Side-chain preferences of a minibinder against a DUF11 domain-containing protein

A tryptophan on a β-strand is the most distinctive residue of the site considered here, a surface rich in aromatic side chains on a DUF11 domain-containing protein from Streptomycetaceae. All structures and binding effects below are computed, and experiments would be needed to confirm them.

The target sequence, possibly a single domain of the protein, is: MFIPASAMRRVRLVAALTLFLTLMGFGRQAFAVADPPAPRFTMSVDRTTVAPGQAANVTVTFTNRESGPVNFLYATVTPDFFVPAGSGVAPYAFTGCTAASWCGPNQFGFSYNLTAPQAPVAPGESRTVTVSFRFAPDADCAWVTKVGFYLSYVYYEYDQGIHDSLPPIAATSSLVTLVCPAVP

The starting minibinder, 66 residues long, is: MVTKADIFQLFGEGLERAVAETGDYVGAARKMRLFMEVMKSPKKSPEELEALRRKILAGDLDFPPR

A model of the two together, with the target as the first chain:
Amino acid sequence: MFIPASAMRRVRLVAALTLFLTLMGFGRQAFAVADPPAPRFTMSVDRTTVAPGQAANVTVTFTNRESGPVNFLYATVTPDFFVPAGSGVAPYAFTGCTAASWCGPNQFGFSYNLTAPQAPVAPGESRTVTVSFRFAPDADCAWVTKVGFYLSYVYYEYDQGIHDSLPPIAATSSLVTLVCPAVP
Amino acid sequence: MVTKADIFQLFGEGLERAVAETGDYVGAARKMRLFMEVMKSPKKSPEELEALRRKILAGDLDFPPR
């Protein structure tokens, strides 16, 4: 990040404003930091590099932060690809899931739901679903691809209400990079 | 008996097919958003769920804005 010389006055102004807000009690937000709200969803991947055909397992953990049981949940794991300009996405597939009542592909990625017996999810309890992703076994390594995963469409019901996150993104994962074996 | 889970599954599969035929990814995101709004309403009767099933299986993935 570059800070040009003309920004020196803005740095002084920002510092004065920060001090003023602190004295007026806004500093309680900045200094006595309230923890961010505990997330309802977290995502992780079991590895950050994969060879063609090798699975990356995406784990989605839902924690019920509502006051009542969650009786139905639907979520979509969506890949977000990072490729060089003029490049394409290497062929890929989602190959299955575990611990969900149903899962399957769609236009946005790979969706799953939780119904009985994977639901209800009691208040304070968590449910973890694993979704398997791979680039095609014959993916051409001329395609430089990284993929991150996020939840794009989330919907769940509990006794006293409904929660959804249409949009924004409910959770994101670390990146997974497609790496080909070195050619001797 | 048609469940809400069945409706979500059928809609996702239908939308994937529609995008494969038309290439309209922007339209698909709007259809999913409108569908999700329909699904937010209170408990649906078995008749409502069956009507949704028939609509989706007929390839009609359009829902009016709320």

Helix 1 of the binder runs from target F72 and Y74, past the tryptophan, W102, to the loop bearing Q107 and F108. Helix 2 lies against target Y153, Y155, D164 and L166. Each variant is compared with the current lead, which is initially the starting design.

The mutation F8I, in helix 1, is predicted to destabilize the complex. Binder F8 nestles against the rings of target F72, Y74 and Y155, whereas the isoleucine variant cannot be placed reliably. A shorter, branched side chain probably fills this aromatic patch less well than a flat ring.

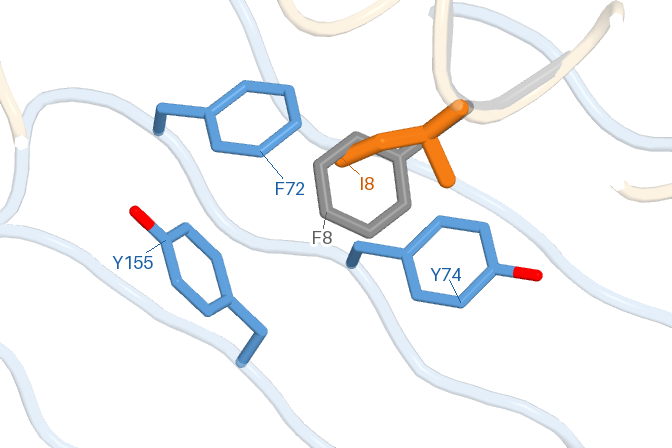
F8I is overlaid on the current lead's pose, with the old side chain gray, the new one orange and target F72, Y74 and Y155 blue. Throughout, dashed lines are the polar contacts of just the one model drawn; the text follows the consensus of the predictions, so the two can differ.

With E16A, further along helix 1, predicted binding is essentially unchanged, and the current lead stays. The glutamate rests against target N106, while alanine only grazes N106 and Q107. The acidic side chain thus seems to bring little net benefit.

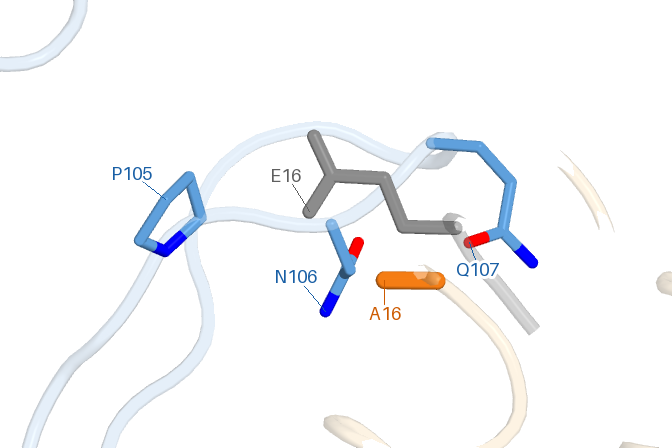
E16A is shown with target P105, N106 and Q107.

The F8D variant is predicted to bind worse. It gives up the ring that meets target F72, Y74 and Y155, and its binding mode is uncertain. Aspartate offers little nonpolar surface, and burying its charge among aromatic rings would probably be costly.

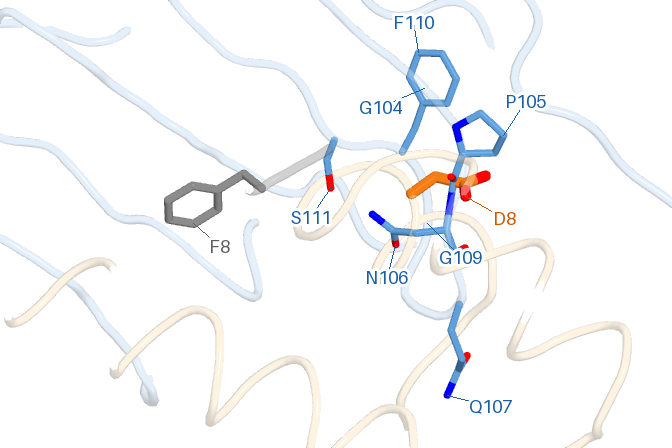
F8D is overlaid on the current lead's pose, with target residues G104 through S111 drawn.

In helix 2, K40D is predicted to destabilize the complex. Binder K40 forms a salt bridge with target D164. No dependable model of the variant emerges, but reversing the charge would be expected to turn that attraction into repulsion.

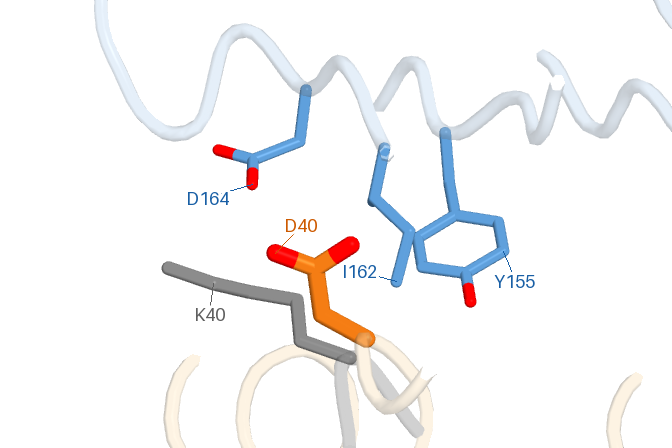
K40D is overlaid on the current lead's pose beside target Y155, I162 and D164.

M36V, a turn earlier in the same helix, is also predicted to bind worse. The methionine lies against target Y153 and L166. Valine may be too short to reach them and is less suited to a helix, although the variant's placement is too doubtful to confirm either reason.

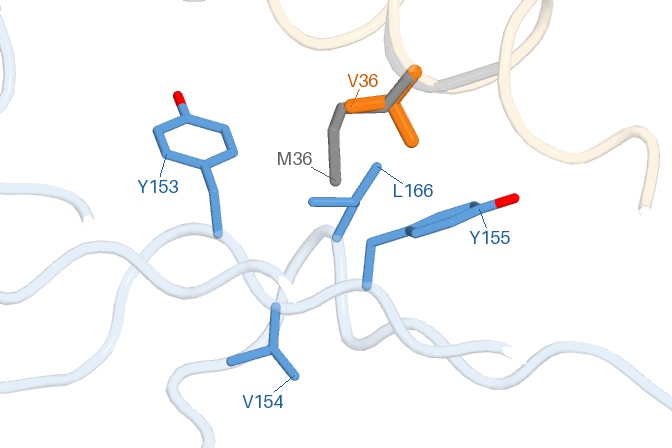
M36V is superimposed on the current lead's pose near target Y153, V154, Y155 and L166.

Worse binding is likewise predicted for Q9M in helix 1. The glutamine both leans on target W102 and hydrogen-bonds to it. A methionine side chain cannot supply an equivalent bond, which may explain the result, though its position at the interface is unresolved.

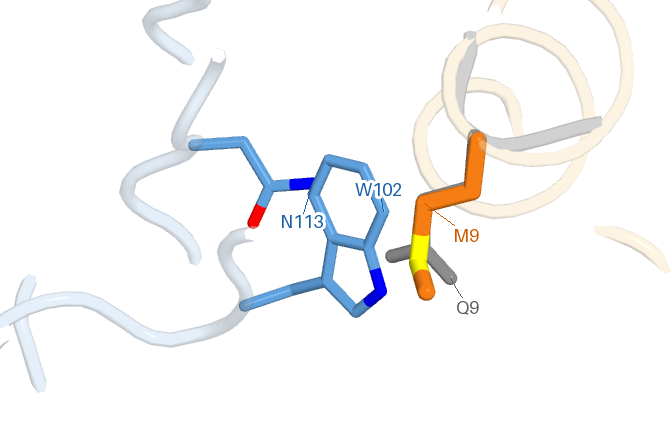
Q9M is overlaid on the current lead's pose with target W102 and N113.

The helix 2 mutation R33W is predicted to destabilize the complex. The arginine only brushes target L166, and the tryptophan variant has no trustworthy placement. So marginal a contact does not explain the loss.

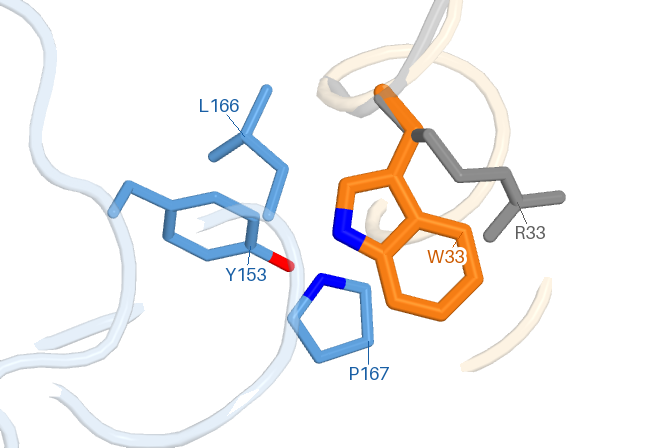
R33W is superimposed on the current lead's pose beside target Y153, L166 and P167.

The F8V variant is predicted to bind worse. Valine is smaller still than isoleucine and presumably cannot span target F72, Y74 and Y155 as phenylalanine does. How this variant would sit on the target is unclear.

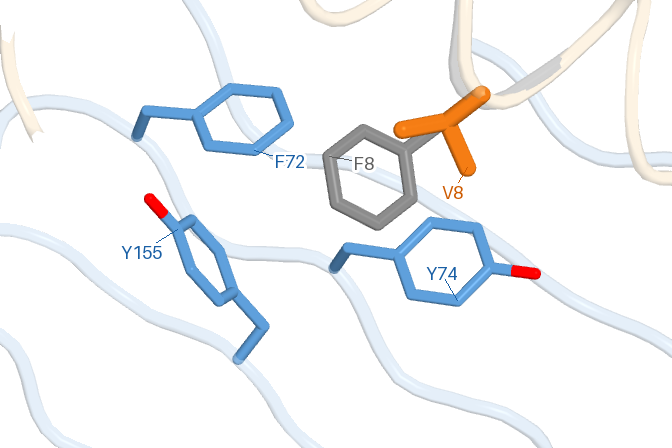
F8V is overlaid on the current lead's pose with target F72, Y74 and Y155.

Near the start of helix 1, A5V is predicted to destabilize the complex. The methyl group of binder A5 sits against target F72. The variant's geometry is uncertain, but a branched side chain could crowd this close approach.

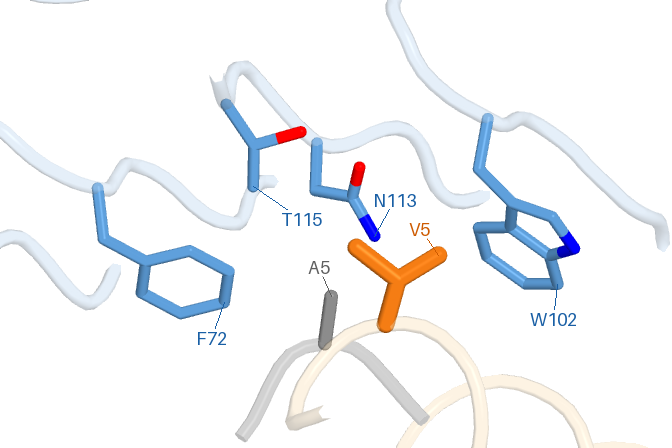
A5V is shown with target F72, W102, N113 and T115.

G12D, in the middle of helix 1, is predicted to stabilize the complex, and the variant becomes the current lead. Glycine scarcely reaches target N106, whereas aspartate hydrogen-bonds to target Y74 and lies against both Y74 and W102. Binder Q9 loses its hydrogen bond to W102, but occupying the vacant space with a partner for the tyrosine apparently outweighs that cost. Replacing a flexible glycine may also steady the helix.

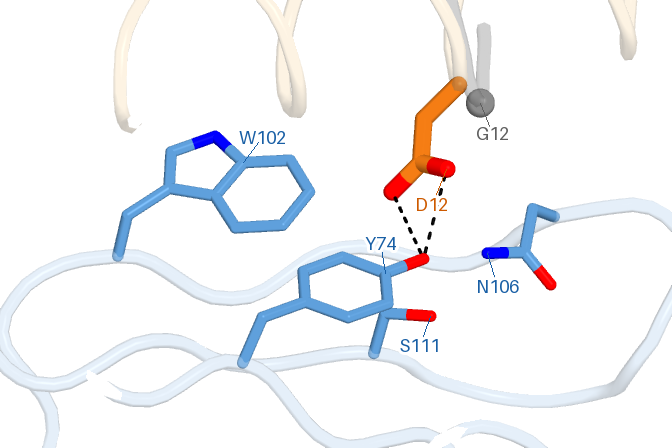
G12D is shown with target Y74, W102, N106 and S111.

Added to G12D, Q9K is predicted to stabilize the complex further and is carried forward. Lysine rests on target W102, as the glutamine does in the G12D variant. Elsewhere, binder M32 gains contact with target Y74, and binder D12 loses contact with W102. A positive charge near the indole ring could provide a cation–π interaction that methionine cannot. Q9M is not strictly comparable, however, because it replaces a glutamine that still has its hydrogen bond.

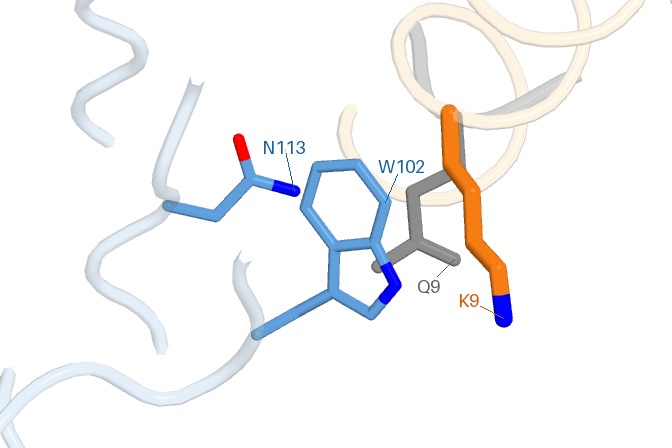
Q9K is shown beside target W102 and N113.

Against the current lead, now carrying D12 and K9, the L15W variant is predicted to bind far worse. This helix 1 leucine fits against Q107 and F108 in the target loop. Tryptophan is probably too bulky for that space, although the model of the variant is unreliable.

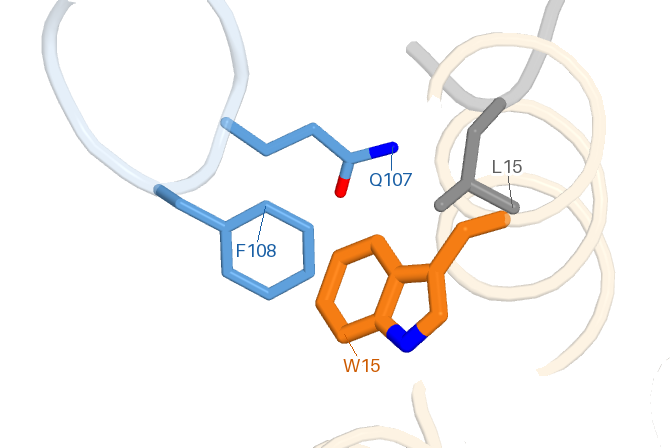
L15W is shown with target Q107 and F108.

R33V is predicted to destabilize the complex. In the current lead the arginine lies against target L166, and valine keeps that contact. Binder M36 gains contact with target Y155, while binder M32 loses contact with Y74. Since tryptophan also fares worse here, arginine may help helix 2 form or sit properly, but the contacts do not settle the cause.

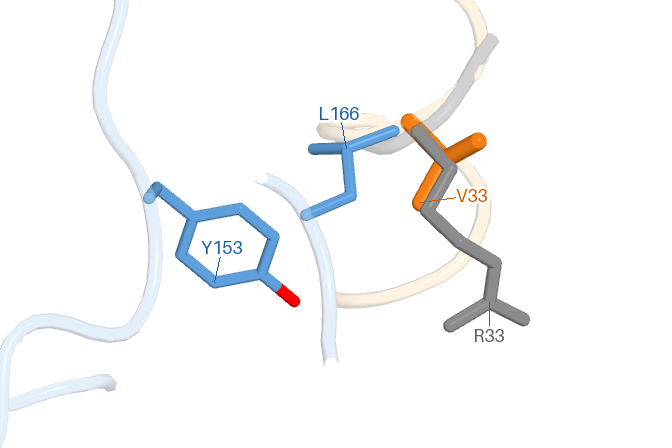
R33V is shown with target Y153 and L166.

Far worse binding is predicted for F8M. The phenylalanine's contacts with target F72, Y74 and Y155 give way to an ill-defined arrangement. Methionine is hydrophobic, long and unbranched, so this result, together with those for isoleucine, valine and aspartate, suggests that the patch favors the aromatic ring itself.

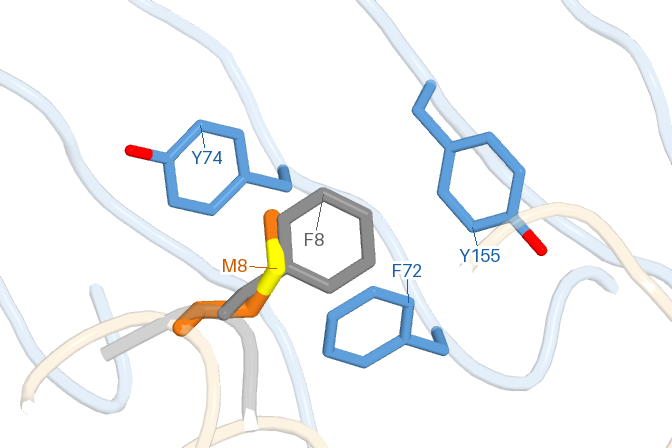
F8M is shown with target F72, Y74 and Y155.

K4H, in helix 1, is predicted to destabilize the complex severely. Binder K4 extends along target F72, Y155 and E157, with a hydrogen bond to Y155 and a salt bridge to E157. The variant cannot be positioned with any certainty, and histidine, being shorter and mostly neutral, is unlikely to reproduce those interactions.

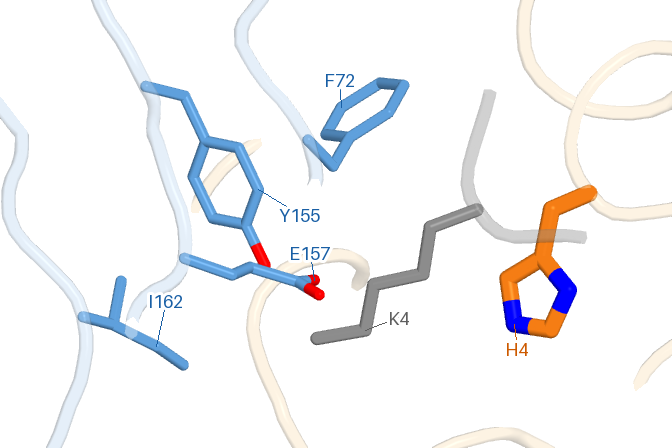
K4H is shown with target F72, Y155, E157 and I162.

The E16L variant is predicted to bind far better and becomes the current lead. The glutamate contacts target N106 and has a backbone hydrogen bond with Q107. Leucine instead settles against P105 and N106, and binder A28 in helix 2 comes into contact with target F108. Because alanine makes little difference here, albeit in the starting design, the gain probably comes from added nonpolar contact more than from removal of the charge.

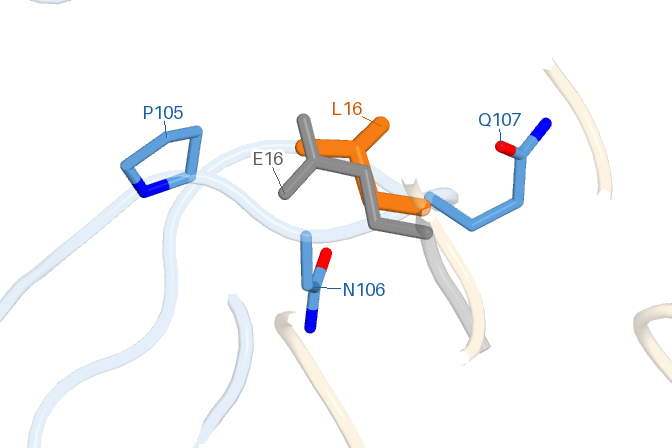
E16L is shown with target P105, N106 and Q107.

The best design overall combines Q9K, G12D and E16L. Its interface is modelled with confidence, and it is predicted to bind far better than the starting design. Its sequence is: MVTKADIFKLFDEGLLRAVAETGDYVGAARKMRLFMEVMKSPKKSPEELEALRRKILAGDLDFPPR

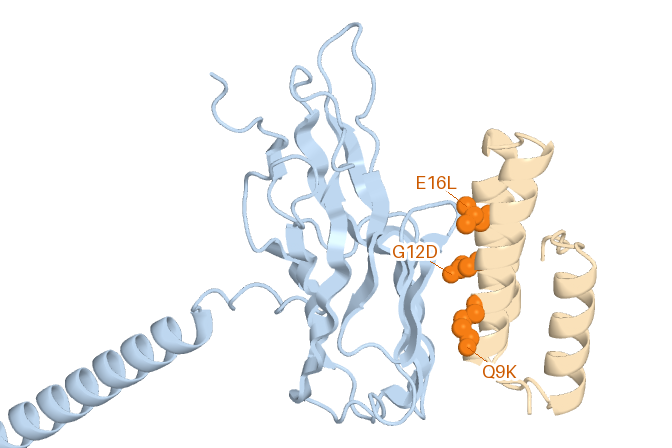
The whole final complex is shown with the target pale blue, the binder pale orange and the side chains changed by Q9K, G12D and E16L as orange spheres.

The predictions favor a binder whose first helix presents a phenylalanine at position 8 to target F72, Y74 and Y155, a long cationic side chain at 4 to Y155 and E157, and a small residue at 5 to F72. They favor lysine at 9 against W102 and aspartate at 12, which in the final model hydrogen-bonds to target Y74 and S111. Leucines at 15 and 16 cover the target from P105 to F108. On helix 2, binder K40 supplies the positive charge for target D164. Binder V19, A28 and M32 add nonpolar contacts and M39 a backbone hydrogen bond, although no variant tests these positions.

By the same predictions, the changes to avoid in the binder are removing the ring at 8, giving up the lysine at 4, reversing the charge at 40, and adding bulk at 5 or 15. R33 and M36 are also preferred to the replacements tried, even though neither is among the main contacts of the final model.